# Side-chain recognition between a minibinder and a phosphotyrosine phosphatase

The target is a phosphotyrosine protein phosphatase I domain-containing protein from Chloroflexota, and the chain shown may be a single domain of it.

Target sequence: MPSVLFVCTGNLHRSPMAEYFFKDKIGQNPAWQIASAGTYTRNGLPTTPEVITVMNQYGINARNHRSQEINRILLENYNLILCLASNHKEALQAEFPDLAERIFLLSEMGGKTVDVEDPIGGPMLEFQAAAREINEYLTTGFERIVELAG

The binder is a helical miniprotein of 66 residues.

Starting sequence: QSRFEGLGPGEYRREERIEAIEEFVEALENRTVIFEAMIEKGAPPDVAQFRRDVEKATRTLAERLQ

A model of the two together, with the target as the first chain:
Amino acid sequence: MPSVLFVCTGNLHRSPMAEYFFKDKIGQNPAWQIASAGTYTRNGLPTTPEVITVMNQYGINARNHRSQEINRILLENYNLILCLASNHKEALQAEFPDLAERIFLLSEMGGKTVDVEDPIGGPMLEFQAAAREINEYLTTGFERIVELAG
Amino acid sequence: QSRFEGLGPGEYRREERIEAIEEFVEALENRTVIFEAMIEKGAPPDVAQFRRDVEKATRTLAERLQ
């Protein structure tokens, strides 16, 4: 079963955008497991109004997102783990070295090595820029993501 | 429905300012959740990053309130 997990810190902004963009690109395919999680967060938090607004501009409804914190059981269920920033990747690889082969930076899927900045607290333009960047990495890296996810 | 639908200009501006304050509070609350989760896991809290995030949220609020 192909599976991918998107990871950022709070699972409120960046990784929910990535999750919902990728669900849209796959086209509601029930064979896929697609989710997102946070390295330091609380379970059950909704995404923010800014993310909902930005995702709506792409025709995507993210209102049902609920945050979850990473743990070993969650990580073991996904063939591919895509981190929005290098600090997430480094933290996961250090804590779960046996899973390191599954853990990549999102931008690496398209041949880059760059972080997506957290737009928290910023103006709407920062949320729009993060969304555009994430969507671009998912587009350029789509074939590699599908290959690695399973 | 949009919170701005059917509003005149003065009402529209008032609702914009309320929204800005609500989003500012939400940003601080979300950062607090992250900070608390770091403490609960025994990770050193990143006070410098928390300070930078609060400063950014404050500047954004000030710009939206004029």

The site consists mostly of target loops: one bearing Thr9, Gly10 and Leu12, another running from Thr39 to Thr48, one bearing Glu69, and the stretch from Asp118 to Pro123. Target helices add Pro49, Glu50 and Glu126. The binder lays its first helix across the site, while its second helix meets the Asp118 to Pro123 loop.

All structures and binding effects here come from computation, not measurement. Each trial makes one substitution in the best binder so far, called the parent, and is compared with it.

## Trial 1: Aspartate in place of Glu36

Introduced into the binder, aspartate in place of Glu36 gives a predicted affinity that is compromised. Glu36, on the first helix, forms a salt bridge with the target's Arg42, whereas Asp36 only grazes that residue. Aspartate keeps the negative charge but is one methylene shorter, so the likely problem is reach. The parent keeps Glu36.

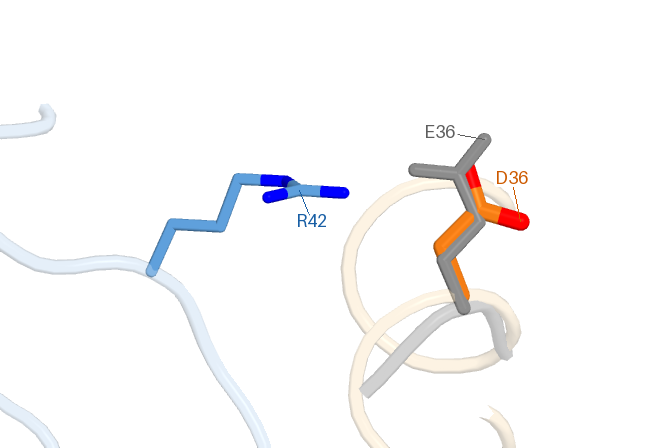
Aspartate in place of Glu36 beside the target's Arg42, with the old side chain gray, the new one orange and target residues blue. These views use one predicted model apiece and draw its polar contacts as dashes; the text follows the consensus of the predictions, so the two can differ.

## Trial 2: Leucine in place of Ala37

The variant with leucine in place of Ala37 is predicted to be a much weaker binder than the parent. Ala37 rests its methyl group against the target's Tyr40 and Thr41. With leucine, the binder has no reliably modelled position on the target. The helix probably lies too close to this loop to admit a larger side chain, and alanine stays.

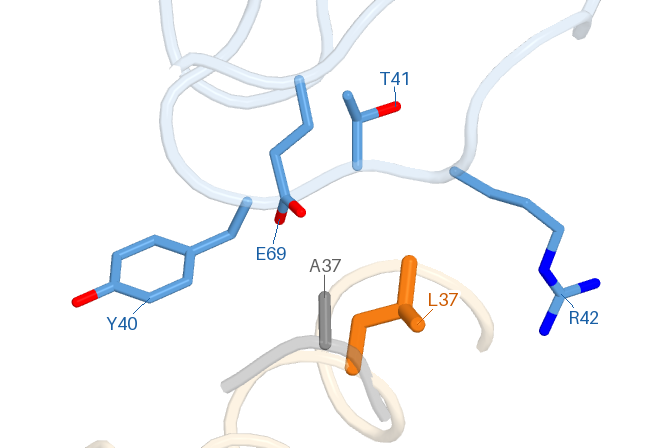
Leucine in place of Ala37, with the target's Tyr40, Thr41, Arg42 and Glu69.

## Trial 3: Glutamine in place of Ile34

What glutamine in place of Ile34 does is sharply reduce predicted binding. Ile34, on the first helix, lies against the target's Thr9 and Gly10, and the variant yields no dependable complex. Glycine has no side chain, so a compact hydrocarbon can approach its backbone closely. A flexible, polar glutamine may fit this surface poorly and give up water without gaining a hydrogen bond. Ile34 is retained.

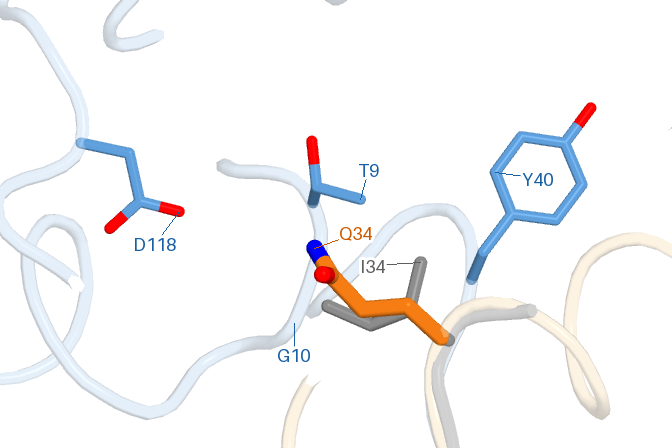
Glutamine in place of Ile34, laid onto the parent's pose, with the target's Thr9, Gly10, Tyr40 and Asp118.

## Trial 4: Tryptophan in place of Arg31

With tryptophan in place of Arg31, the binder is expected to hold the target about as well as before. Both side chains lean from the first helix onto the target's Ile120. On the second helix, Lys56 gains packing against the target's Glu126 but loses its contact with Gly121 and its hydrogen bond to the Ile120 backbone. The binder's Thr60 also loses its hydrogen bond to the Gly121 backbone.

An indole is a reasonable partner for isoleucine, but any benefit may be offset by these shifts nearby. The substitution is not carried forward.

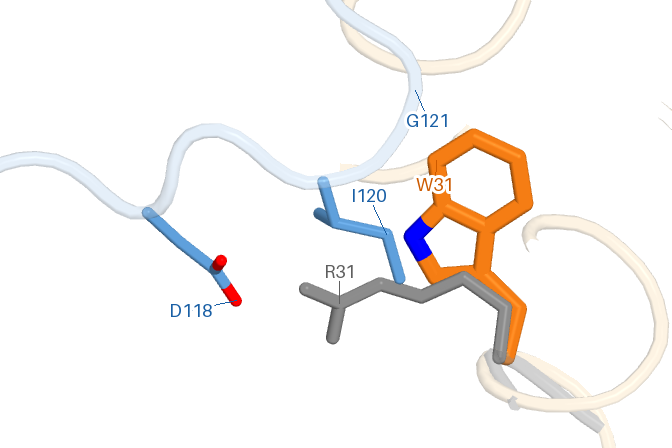
Tryptophan in place of Arg31, with the target's Asp118, Ile120 and Gly121.

## Trial 5: Phenylalanine in place of Glu36

The variant carrying phenylalanine in place of Glu36 shows far poorer predicted binding. The parent's salt bridge to the target's Arg42 cannot form, and the binder's placement becomes uncertain. Aromatic rings can pair with arginine through cation–π interactions, but nothing here suggests that this ring can stand in for the carboxylate. Glutamate remains.

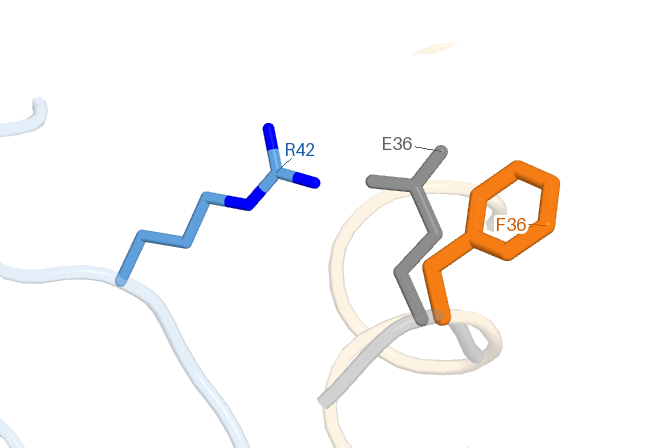
Phenylalanine in place of Glu36, next to the target's Arg42.

## Trial 6: Phenylalanine in place of Ile34

As for phenylalanine in place of Ile34, predicted binding suffers severely. No trustworthy arrangement replaces the isoleucine's fit against the target's Thr9 and Gly10. Phenylalanine is nonpolar yet fails as glutamine does, which suggests that shape matters as well as hydrophobicity. A broad, rigid ring may not fit where a short, branched chain does. The parent is unchanged.

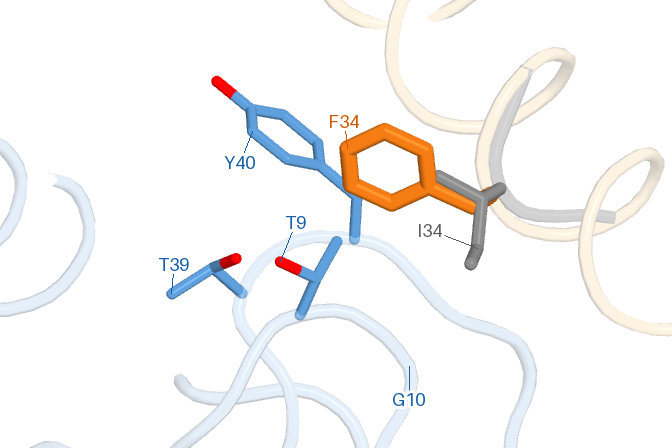
Phenylalanine in place of Ile34, laid onto the parent's pose, with the target's Thr9, Gly10, Thr39 and Tyr40.

## Trial 7: Alanine in place of Glu36

Introduced into the binder, alanine in place of Glu36 gives a computed affinity that is badly compromised. The carboxylate that pairs with the target's Arg42 is gone, and no convincing complex emerges. Alanine favors helices and adds no bulk, so the loss points to the missing salt bridge more than to crowding. The variant is dropped.

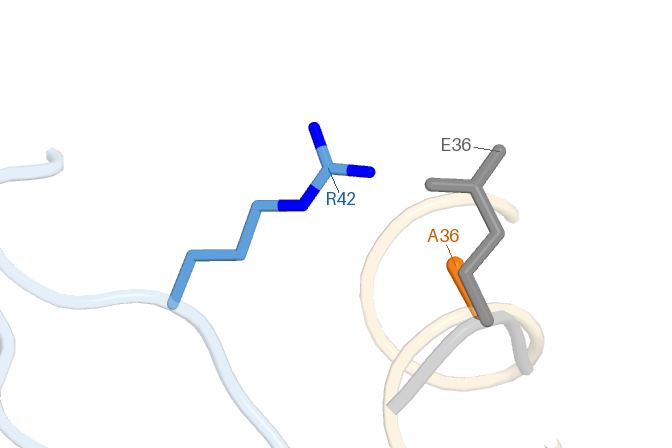
Alanine in place of Glu36, shown with the target's Arg42.

## Trial 8: Serine in place of Glu36

The variant with serine in place of Glu36 is a weaker binder than the parent in the prediction. Ser36 makes only a marginal contact with the target's Arg42, where glutamate forms a salt bridge.

At this position, polar serine and aspartate cost less than nonpolar alanine and phenylalanine. Polarity may soften the loss, although the contacts do not show how. Only glutamate combines the charge with the length to reach Arg42, and it stays.

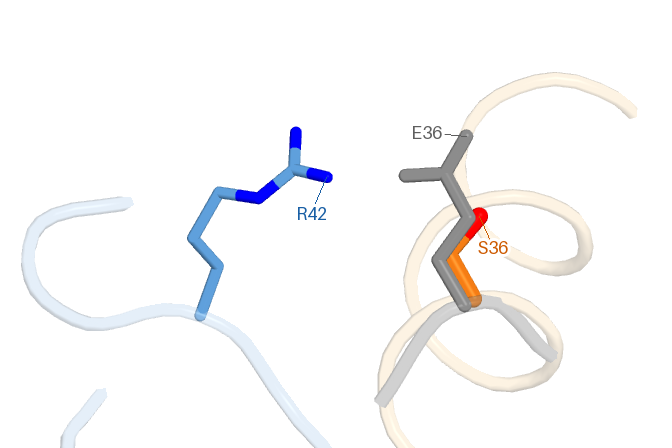
Serine in place of Glu36, alongside the target's Arg42.

## Trial 9: Asparagine in place of Glu23

What asparagine in place of Glu23 does is boost predicted binding. Glu23, on the first helix, presses against the target's Glu50, bringing negative charges close together. Asn23 keeps the contact with a neutral, polar amide. The gain plausibly comes from removing the repulsion while leaving a group suited to the neighborhood of a carboxylate. This variant becomes the parent.

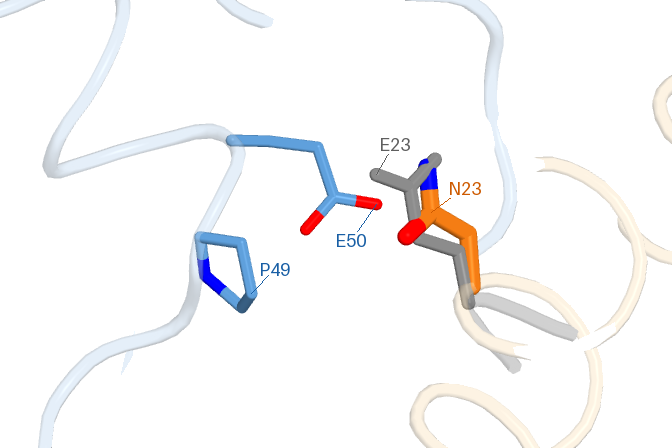
Asparagine in place of Glu23, with the target's Pro49 and Glu50.

## Trial 10: Isoleucine in place of Glu26

With isoleucine in place of Glu26, the binder is expected to bind the target more avidly. Glu26, one helical turn beyond Asn23, touches the target's Thr48 and Pro49 and also lies near the like charge of Glu50. Ile26 gives up the Thr48 contact and keeps the one with Pro49.

Proline's hydrocarbon ring is a natural partner for isoleucine. Better nonpolar packing and relief of repulsion may both contribute, and this trial cannot separate them. The new parent carries Asn23 and Ile26.

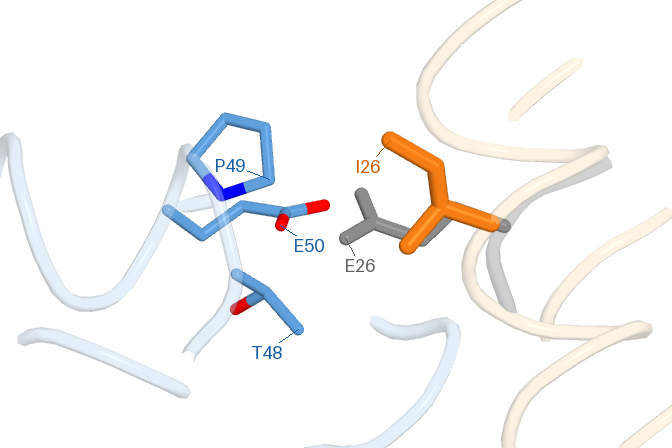
Isoleucine in place of Glu26, with the target's Thr48, Pro49 and Glu50.

## Trial 11: Asparagine in place of Asp53

The variant carrying asparagine in place of Asp53 shows poorer predicted binding. Asp53, on the second helix, just brushes the target's Ile120, and Asn53 has no consistent contact with the target. The binder's Lys56 meanwhile loses its hydrogen bond to the Ile120 backbone.

The aspartate sits one turn from that lysine, and its charge may help orient it. If so, a residue can support the interface while scarcely belonging to it. Asp53 is kept.

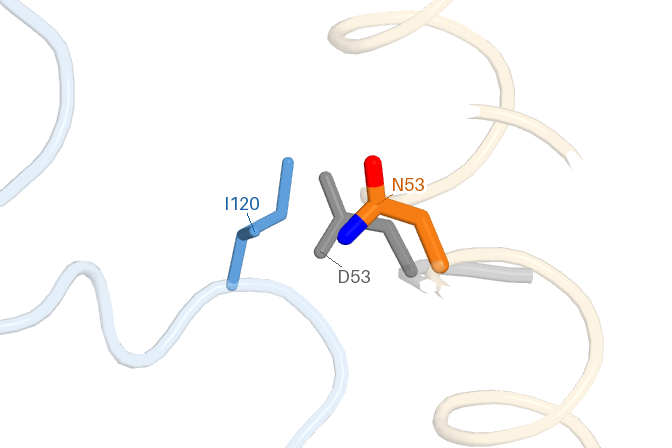
Asparagine in place of Asp53, near the target's Ile120.

## Trial 12: Tyrosine in place of Ala27

Turning to tyrosine in place of Ala27, predicted binding suffers greatly. Ala27, on the first helix, hardly reaches the target's Ile120 and Gly121, whereas Tyr27 packs against both. The binder's Asn23 also gains a contact with the target's Pro49, but Lys56 loses its hydrogen bond to the Ile120 backbone.

That bond also disappears with Trp31, at no net cost, so its loss is unlikely to be the whole explanation. The ring may wedge against the loop and strain the overall fit. More contact need not mean a better interface, and alanine stays.

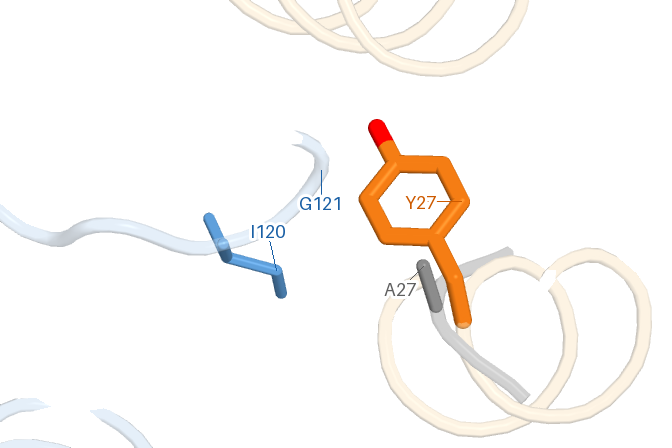
Tyrosine in place of Ala27, with the target's Ile120 and Gly121.

## Trial 13: Valine in place of Asn23

Introduced into the binder, valine in place of Asn23 gives a predicted affinity that is heavily compromised. Asn23 lies against the target's Glu50, while the valine variant cannot be placed with confidence. Both residues are neutral, so lack of charge is evidently not enough. Valine offers the carboxylate no hydrogen-bonding group, and its branching close to the backbone may fit poorly here. The parent keeps Asn23.

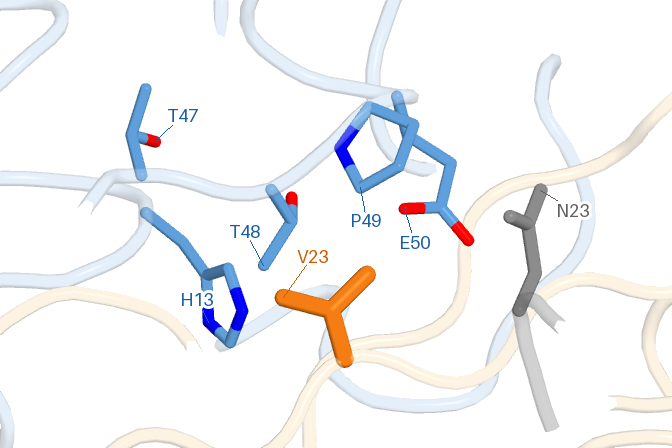
Valine in place of Asn23, laid onto the parent's pose, with the target's His13, Thr47, Thr48, Pro49 and Glu50.

## Trial 14: Valine in place of Thr60

The variant with valine in place of Thr60 is modelled as a weaker binder than the parent. Thr60, on the second helix, hydrogen-bonds to the backbone of the target's Gly121 and lies against Gly122 and Pro123. Val60 preserves the packing but lacks the hydrogen bond, and the binder's Lys56 loses its own bond to the Ile120 backbone.

Valine is nearly threonine's shape, with a methyl for the hydroxyl. The comparison suggests that the hydroxyl helps secure the exposed backbone of this loop. Threonine is retained.

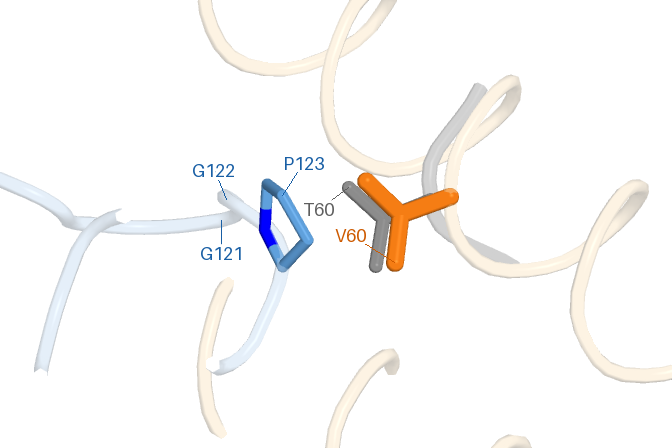
Valine in place of Thr60, with the target's Gly121, Gly122 and Pro123.

## Trial 15: Aspartate in place of Asn23

What aspartate in place of Asn23 does is reduce predicted binding. Asp23 touches the target's Glu50 as asparagine does, but brings a negative charge back beside it. Because the side chains are almost identical in size, this supports the inference that asparagine's advantage over the original glutamate lies in its neutrality more than its shorter length. Asn23 stays.

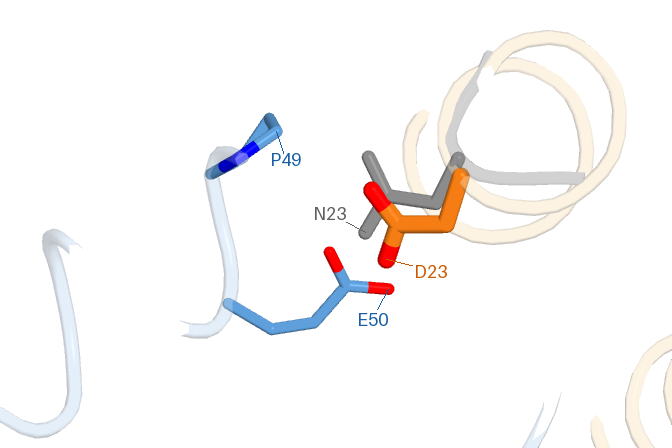
Aspartate in place of Asn23, with the target's Pro49 and Glu50.

## Trial 16: Phenylalanine in place of Ala37

With phenylalanine in place of Ala37, the binder is expected to bind the target far less avidly. The alanine's close fit against the target's Tyr40 and Thr41 gives way to a complex too uncertain to interpret. An aromatic ring might in principle stack on the tyrosine, but this result and the leucine result both suggest a lack of room. Alanine is kept.

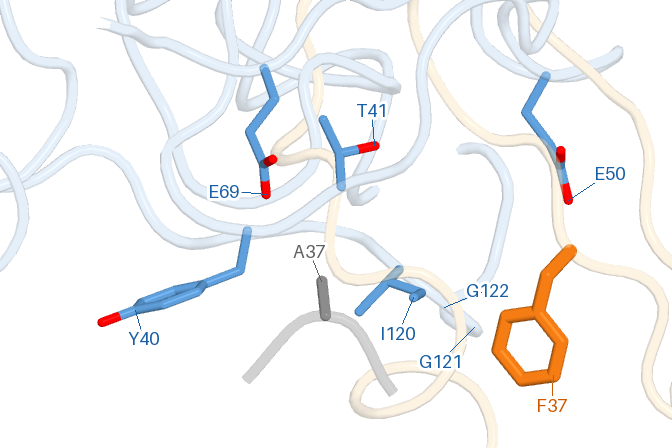
Phenylalanine in place of Ala37, laid onto the parent's pose, with the target's Tyr40, Thr41, Glu50, Glu69, Ile120, Gly121 and Gly122.

## Trial 17: Isoleucine in place of Arg31

The variant carrying isoleucine in place of Arg31 shows better predicted binding. Ile31 meets the target's Ile120, just as arginine does, so the contacts alone do not explain the gain. A compact aliphatic side chain probably suits that nonpolar partner better than a long, charged one. Unlike tryptophan, tested in an earlier parent, it leaves the hydrogen bonds of the binder's Lys56 and Thr60 intact. The substitution is carried forward.

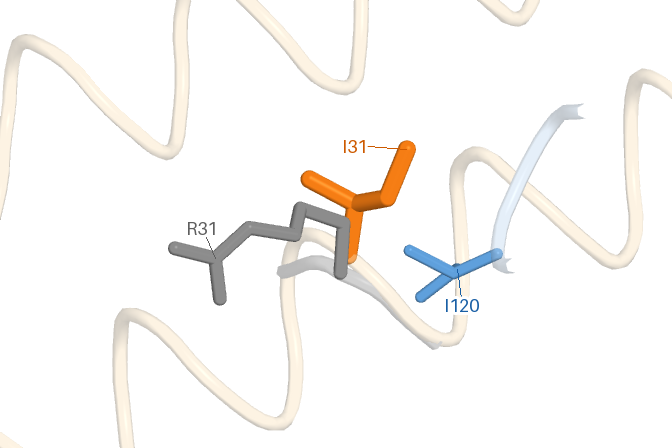
Isoleucine in place of Arg31, beside the target's Ile120.

## The resulting binder

The best design combines asparagine in place of Glu23, isoleucine in place of Glu26 and isoleucine in place of Arg31. It is predicted to bind far better than the starting design, and its interface is modelled with confidence.

Final sequence: QSRFEGLGPGEYRREERIEAIENFVIALENITVIFEAMIEKGAPPDVAQFRRDVEKATRTLAERLQ

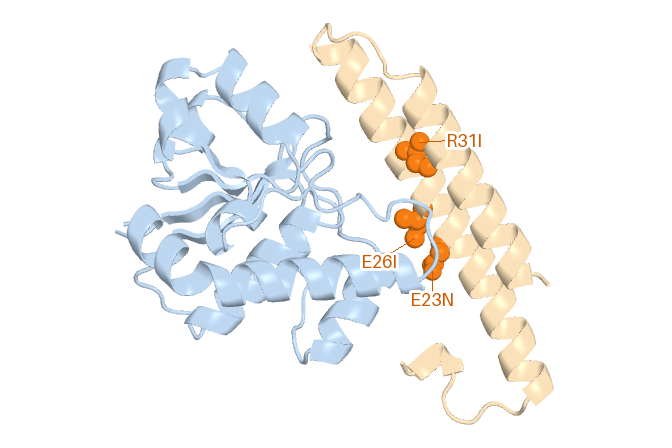
The whole final complex, with the target pale blue, the binder pale orange and the side chains that differ from the start as orange spheres.

## What this target wants from a binder

Along the first helix, the predictions favor a compact, branched hydrocarbon at binder position 34, against the target's Gly10, and the small alanine at 37, against Tyr40 and Thr41. Position 36 needs glutamate's charge and length to pair with the target's Arg42. Beside the target's Glu50, position 23 does best with neutral, polar asparagine, while isoleucines at 26 and 31 suit the target's Pro49 and Ile120.

On the second helix, the predictions favor polar groups that engage the target's loop backbone. Thr60 bonds to Gly121, and Lys56, perhaps supported by the binder's Asp53, bonds to Asp118 and Ile120 while forming a salt bridge with the target's Glu126.

Lys56 itself is never substituted, and other contacts are likewise untested. The binder's Asn30 meets the target's Leu12, Val33 meets Thr41, Arg42 and Leu45, and Ala57 meets Gly121. The binder's Met38, Lys41 and Ala43 gather around the target's Tyr40, with Lys41 also engaging Glu69 and the Thr39 backbone.

The predictions argue against acidic side chains near the target's Glu50, valine at binder position 23, added bulk at 27 or 37, and glutamine or phenylalanine at 34. They also disfavor shortening or removing the acid at 36, neutralizing the one at 53, and giving up the hydroxyl at 60.